The target is a thiol reductase thioredoxin from Bacillaceae.

Target sequence: MSKQLIKLYQPACNPCTMVSNFLNDQGIEHNSIDVTENPDVAAQYGIMSTPVTILLDEGVEIQRSNGFNPPELEEMVEKLKS

Starting antibody Fv, numbered sequentially along each chain: VH: QVQLQESGPGLVKPSETLSLTCTVSGFSVSKSSVHWVRQAPGKGLEWLGVIDSRGTTNYNTPFTSRLTISVDTSKNQFSLKLSSVTAADTAVYYCARARFGYFDHWGQGTLVTVSS VL: EIVLTQSPDFQSVTPKEKVTITCRASQSVPGLLHWYQQKPDQSPKLLIKHISILLSGIPSRFSGSGSGTDFTLTINSLEAEDAATYYCQQGNNKPVTFGQGTKLEIK

This is the structural model for those sequences.
Amino acid sequence: MSKQLIKLYQPACNPCTMVSNFLNDQGIEHNSIDVTENPDVAAQYGIMSTPVTILLDEGVEIQRSNGFNPPELEEMVEKLKS
Amino acid sequence: QVQLQESGPGLVKPSETLSLTCTVSGFSVSKSSVHWVRQAPGKGLEWLGVIDSRGTTNYNTPFTSRLTISVDTSKNQFSLKLSSVTAADTAVYYCARARFGYFDHWGQGTLVTVSS
Amino acid sequence: EIVLTQSPDFQSVTPKEKVTITCRASQSVPGLLHWYQQKPDQSPKLLIKHISILLSGIPSRFSGSGSGTDFTLTINSLEAEDAATYYCQQGNNKPVTFGQGTKLEIK
């Protein structure tokens, strides 16, 4: 599978925890990246706030979800499984 | 097709342990959580608890001392045990598949009566 | 724990009328609010997920709306087969909670 999810987050962020809980409750693997420790990654994706969940296909962004948005996250997970 | 089927004794004596099995098919137990919900006759729905895909359980507060939920992945079976039952535990018991926090498939339900 | 309070508890309705059922949460539910229909002696059936998304096969007369703490299920033109008990459910926090239910009957 060439698709992956990444989550750009920061510490002490309640919506970031909500995204993680949502994905983990479904057994969905994702890569969590702390933007306070990785400012170049935040700049690369143009992140103004956290969390941002990004669906990558062969390293290319095909969808993103800002904040905790269950319908968008569910849609991204369904694409990840396809 | 996704299916869930509850089974177990319909009658349990007070102070004994209620034991139910939910047999599932049509989905991977590793991708979905199965929850237990009950409904006393003529009453609303009451969430009991869950075992998630990692094997972690979460129980509704009134049941934390009496409830055990487990899974046998080799048999595609989930189990519920509720100890020290009383007449207040008389209900239809459902198992339901959750995806993303909603229950898209439910078993048919099984009535358990707690009576002497 | 998030308490969900539905209104009304019971409503007797005439076919073709618009029916509105409300669900009020004791604290904010960001997006994980769902609606079920339950007919007598049947399991609950999921109608609407994530506030407003209809499940496949659910008639378009059903709709959901709301945000924060206030949510609404609407049946725009009631059919006889819509007589049932309706529940809202939140999946945002554990324990998972349901509203107390709203029973609709046909006049």

Every structure and binding outcome here comes from computation, and none has been measured.

The first candidate, L:p.Ile51Ala/L:p.Asn92Ser, is predicted to leave binding about the same (L: and H: mark the antibody's light and heavy chains, while target residues have no prefix). Position L:51, in CDR-L2, has no stable contact as either isoleucine or alanine. In CDR-L3, L:Asn92 grazes Phe68 and the serine grazes Asp25 instead, so little is gained or lost. The starting design stays.

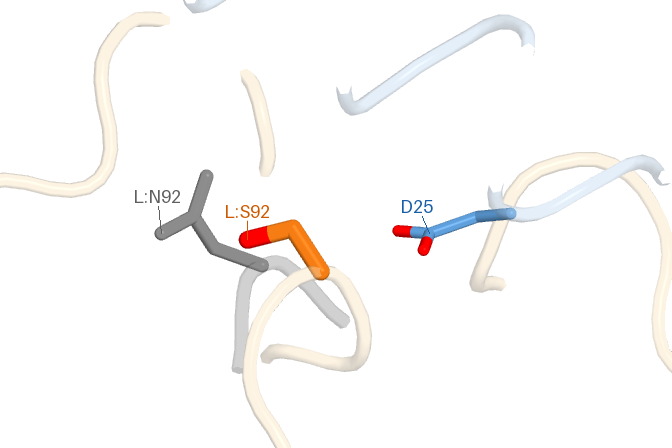
L:p.Asn92Ser near Asp25, with the old binder laid onto the new pose, the old side chain in gray, the new one in orange and the target residue in blue. Here and below, any dashes link polar atoms that lie close in one sampled model; some don't hold up in repeat predictions, and the text doesn't count them.

With H:p.Lys31Arg/H:p.Arg54Tyr, predicted binding hardly moves. In CDR-H1, H:Arg31 just reaches Gln26, where the lysine has no lasting contact. In CDR-H2, H:Tyr54 rests against Gly27, whereas the arginine only brushes Asn24. These added contacts bring no evident benefit, and neither replacement is kept.

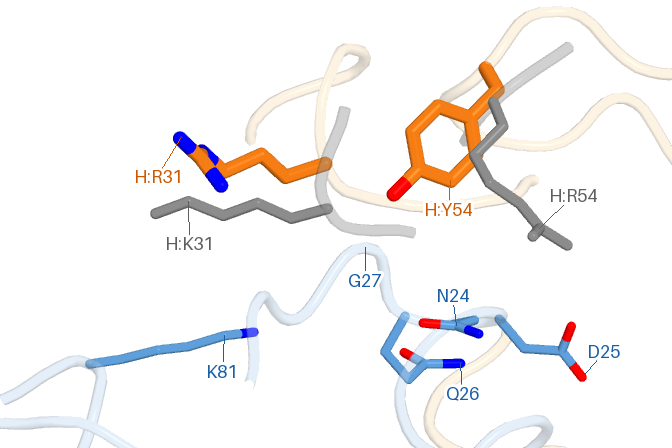
H:p.Lys31Arg/H:p.Arg54Tyr, shown with Asn24, Asp25, Gln26, Gly27 and Lys81.

The pair H:p.Lys31Ser/H:p.Phe100Ile is predicted to diminish binding. H:Phe100, in CDR-H3, lies against Phe22, Gln26, Glu74 and Val77 and makes a backbone hydrogen bond to Gln26, while H:Lys31 has no stable contact to lose. The candidate cannot be placed reliably on the target. Plausibly, the smaller, branched isoleucine fails to cover the surface that the ring spans. Both replacements are dropped.

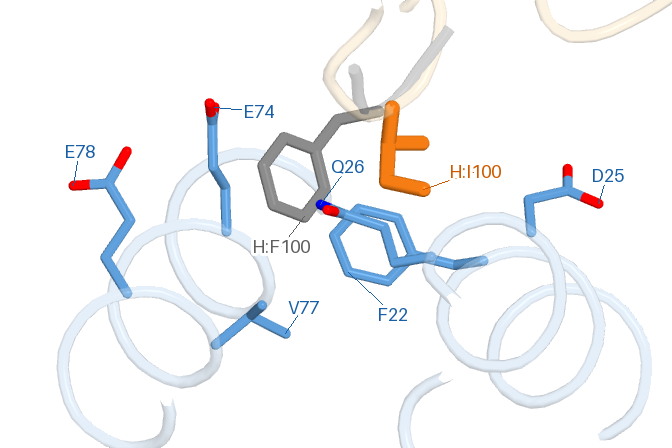
H:p.Phe100Ile among Phe22, Asp25, Gln26, Glu74, Val77 and Glu78.

On its own, L:p.Gly31Leu is predicted to diminish binding. This CDR-L1 glycine lightly touches Pro70, and with leucine the modelled complex becomes uncertain. There may be too little room for a side chain, or the loop may need a backbone shape that glycine adopts most easily. The glycine stays.

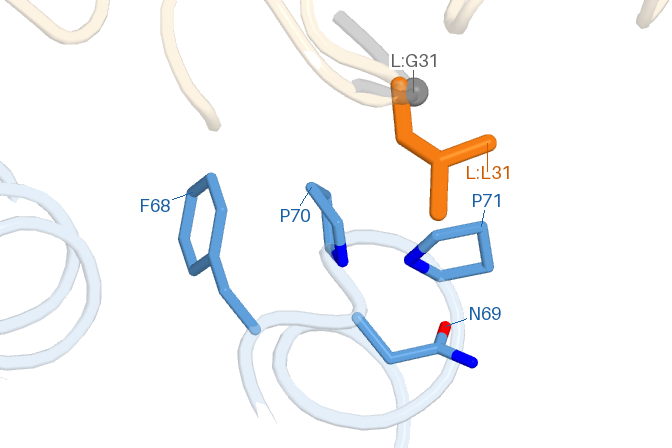
L:p.Gly31Leu beside Phe68, Asn69, Pro70 and Pro71.

For H:p.Arg54Leu/H:p.Gly101Ala, predicted binding is essentially unchanged. Leucine gives up the arginine's faint contact with Asn24, and in CDR-H3, H:Ala101 skims Gln26 just as the glycine does. Neither side chain seems to contribute much, and the starting design remains the best design so far.

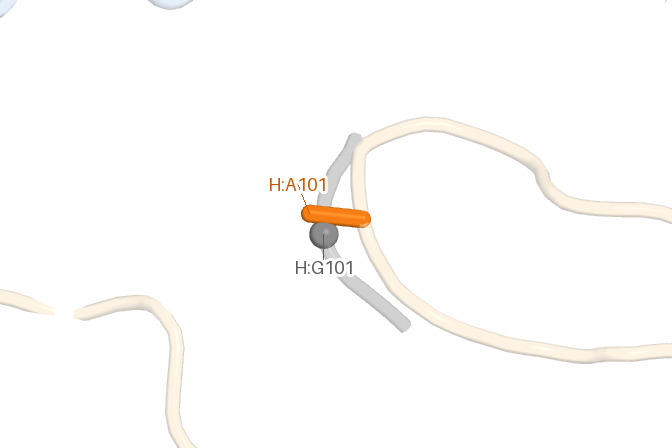
H:p.Gly101Ala, with no target residue near enough to be drawn.

In CDR-L1, L:p.Pro30Arg is predicted to diminish binding. L:Pro30 sits against Met18, whereas the arginine candidate has no dependable placement. A charged side chain is probably a poor partner for this nonpolar patch, and the replacement is discarded.

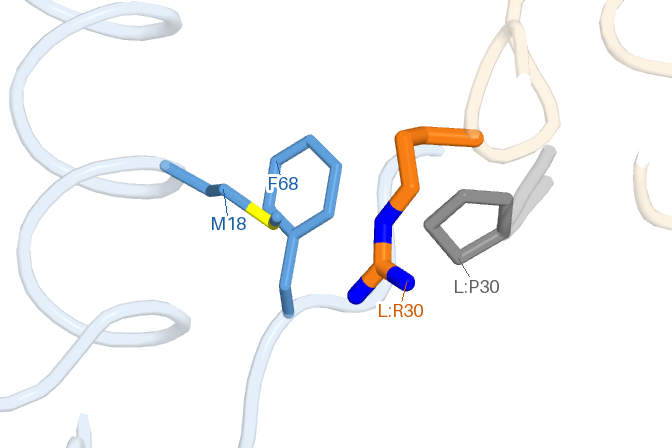
L:p.Pro30Arg next to Met18 and Phe68.

The combination L:p.Pro30Tyr/L:p.Ile53Val is predicted to boost binding. L:Tyr30 keeps the proline's contact with Met18 and also reaches Phe68, while in CDR-L2, L:Val53 rests on Pro71 as the isoleucine does. An aromatic ring offers a broad face that suits both methionine and phenylalanine, so the tyrosine is the likelier source of the gain, although the two replacements are not tested separately. Both are carried forward in the best design so far.

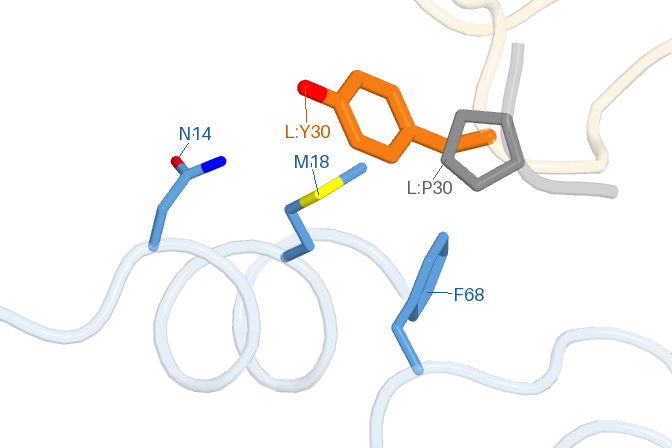
L:p.Pro30Tyr with Asn14, Met18 and Phe68.

In CDR-H1, H:p.Ser33Asn is predicted to boost binding. The serine makes no lasting contact, but the asparagine forms a hydrogen bond to Asp25. Its amide reaches farther than a serine hydroxyl and can donate a hydrogen bond to a carboxylate, which may explain the gain. The backbone of H:Phe100 also picks up a hydrogen bond to Asp25, a reminder that one replacement can alter another loop's contacts. H:Asn33 joins the best design so far.

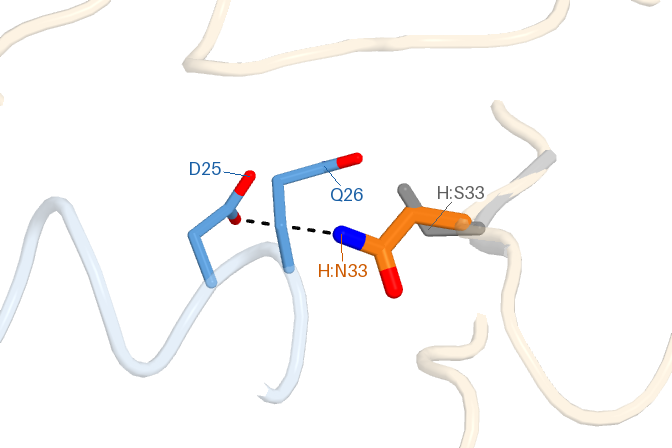
H:p.Ser33Asn beside Asp25 and Gln26.

Together, H:p.Phe100Leu/L:p.Tyr30Met are predicted to diminish binding sharply. They remove two rings at once: that of H:Phe100 from Phe22, Gln26, Glu74 and Val77, and that of L:Tyr30 from Met18 and Phe68. The resulting complex is too uncertain for new contacts to be read. Leucine and methionine are both hydrophobic, so nonpolar character alone appears insufficient at one or both sites. The aromatic residues stay.

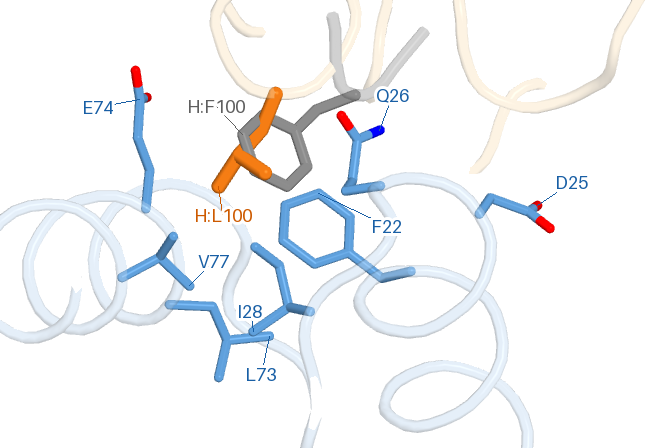
H:p.Phe100Leu among Phe22, Asp25, Gln26, Ile28, Leu73, Glu74 and Val77.

The candidate H:p.Ser53Tyr/L:p.Ile51Val is predicted to boost binding greatly. In CDR-H2, H:Ser53 has no stable contact, whereas the tyrosine lies against Asp25 and Gly27 and hydrogen-bonds to the backbone of Asn24. Glycine has no side chain, so a flat ring can approach the target's main chain closely here. Position L:51 has no lasting contact before or after, which points to the tyrosine without proving it responsible. Both replacements enter the best design so far.

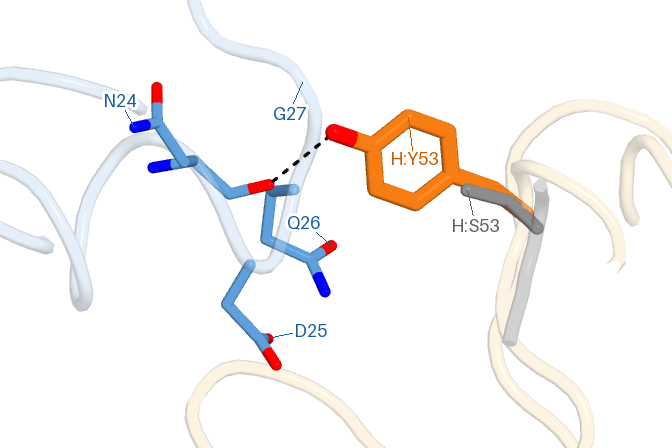
H:p.Ser53Tyr alongside Asn24, Asp25, Gln26 and Gly27.

Making H:p.Asn33Ser/H:p.Arg99Lys is predicted to diminish binding. H:Asn33 now hydrogen-bonds to both the side chain and the backbone of Asp25, and serine loses both bonds. In CDR-H3, H:Arg99 leans on Gln26 and forms salt bridges with Glu74 and Glu78, despite the nearby positive charge of Lys81. H:Lys99 keeps the charge but only grazes Asp25, Gln26 and the two glutamates, perhaps because its amine cannot span them as arginine's broad guanidinium group does. Either loss could contribute, and neither replacement is kept.

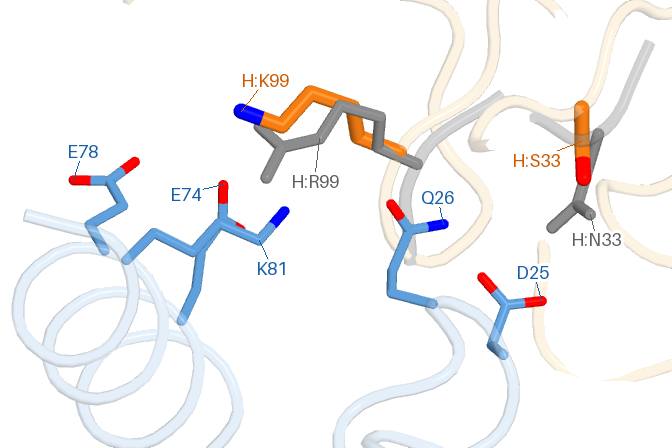
H:p.Asn33Ser/H:p.Arg99Lys, shown with Asp25, Gln26, Glu74, Glu78 and Lys81.

With H:p.Asn58Thr/L:p.Val53Ile, binding is predicted to stay about level. Position H:58, in CDR-H2, makes no stable contact as either residue, and L:53 meets Pro71 with either branched side chain. The tolerated return to isoleucine supports the inference that L:Tyr30 supplies the gain when it arrives with L:Val53. The best design so far is unchanged.

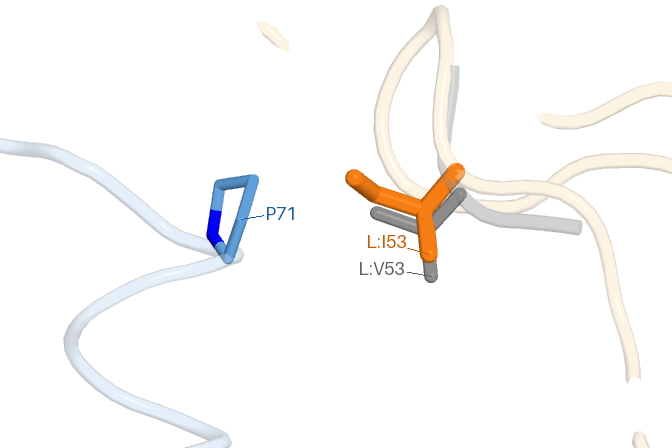
L:p.Val53Ile next to Pro71.

The pair H:p.Phe100Ile/L:p.Lys49Tyr is predicted to diminish binding severely. It removes the H:Phe100 ring from the surface around Phe22 and Val77, along with the charge that lets L:Lys49, a framework residue, form a salt bridge with Glu74. No trustworthy bound arrangement emerges. Every candidate lacking H:Phe100 has fared worse, but each carries a second replacement, so the ring's own share is unknown. Both original residues stay.

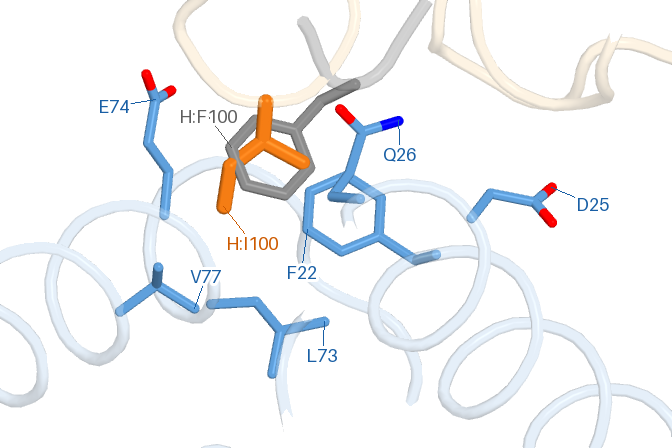
H:p.Phe100Ile among Phe22, Asp25, Gln26, Leu73, Glu74 and Val77.

Introducing H:p.Tyr53Gln/L:p.Leu32Ile is predicted to diminish binding by a wide margin. H:Gln53 makes a hydrogen bond to the backbone of Asp25, but loses the tyrosine's bond to Asn24 and its packing against Asp25 and Gly27. In CDR-L1, L:Ile32 touches Phe22, Phe68 and Pro70, as the leucine does. The missing ring is the more visible explanation, though isoleucine's different shape may also fit less well. The candidate is set aside.

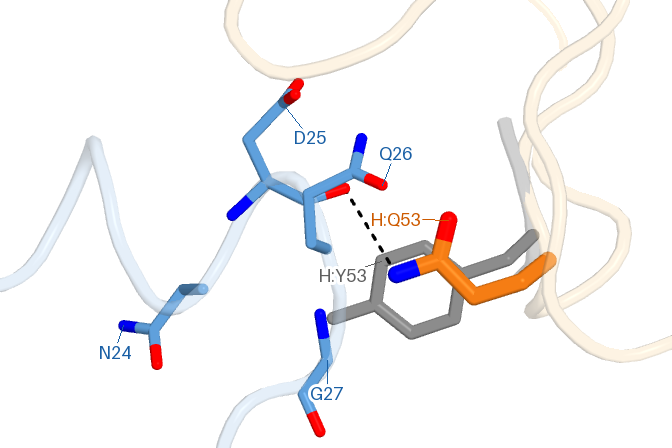
H:p.Tyr53Gln alongside Asn24, Asp25, Gln26 and Gly27.

The replacements H:p.Ala98His/L:p.His50Val are predicted to diminish binding greatly. In CDR-L2, L:His50 lies against Phe22, Pro70 and Pro71 and hydrogen-bonds to Glu74, a bond that valine's side chain cannot make. In CDR-H3, H:Ala98 only brushes Gln26, and a bulkier histidine might crowd that spot. The candidate's position on the target is unresolved, so both explanations are tentative. Neither replacement is kept.

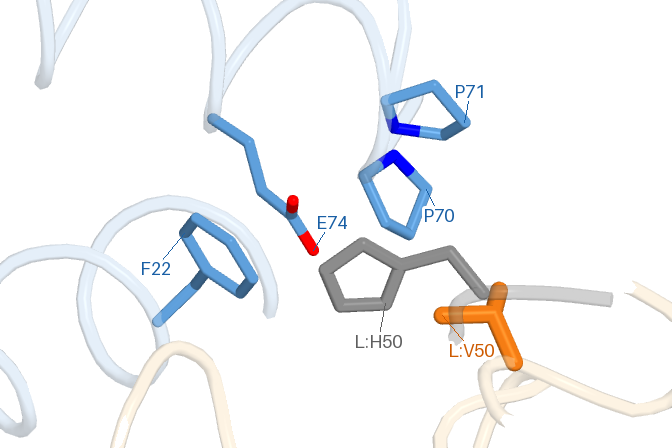
L:p.His50Val with Phe22, Pro70, Pro71 and Glu74.

The best design overall carries H:p.Ser33Asn/H:p.Ser53Tyr/L:p.Pro30Tyr/L:p.Ile51Val/L:p.Ile53Val. Together these replacements are predicted to boost binding greatly over the start, and the interface is modelled with confidence.

Final sequence: VH: QVQLQESGPGLVKPSETLSLTCTVSGFSVSKSNVHWVRQAPGKGLEWLGVIDYRGTTNYNTPFTSRLTISVDTSKNQFSLKLSSVTAADTAVYYCARARFGYFDHWGQGTLVTVSS VL: EIVLTQSPDFQSVTPKEKVTITCRASQSVYGLLHWYQQKPDQSPKLLIKHVSVLLSGIPSRFSGSGSGTDFTLTINSLEAEDAATYYCQQGNNKPVTFGQGTKLEIK

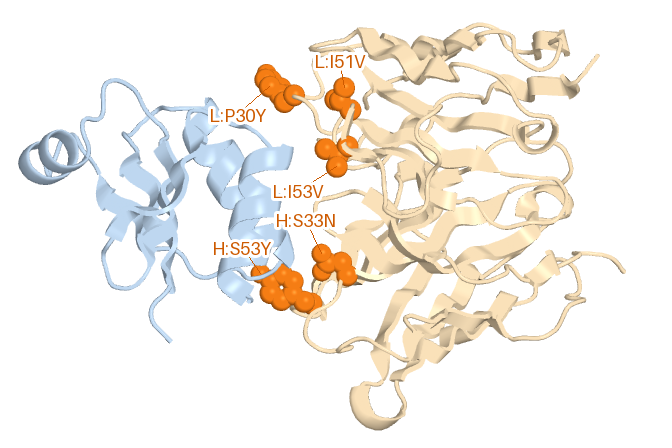
The whole final complex, with the target in pale blue, the binder in pale orange and the side chains that differ from the start as orange spheres.

The predictions favor a binder that covers this target's nonpolar surface with rings and well-fitted hydrophobic side chains: H:Phe100 over Phe22 and Val77, L:Tyr30 over Met18 and Phe68, and L:Leu32 and L:His50 around Phe22 and Pro70. Either valine or isoleucine serves at L:53 against Pro71. Along Asn24 to Gly27, they favor side chains long enough to make hydrogen bonds, with an amide at H:33 and a tyrosine that also packs at H:53. The acidic residues are met by positive charges and hydrogen-bond donors: H:Arg99 bridges Glu74 and Glu78, while L:Lys49, L:His50 and H:Tyr102 also engage Glu74.

The predictions argue against arginine at L:30 and leucine in place of L:Gly31. Less directly, since the evidence comes from paired replacements, they discourage trading the interface rings for non-aromatic side chains or H:Arg99 for lysine. Positions with little contact, such as H:54, H:58 and L:92, tolerate the replacements tried but show no predicted benefit from them.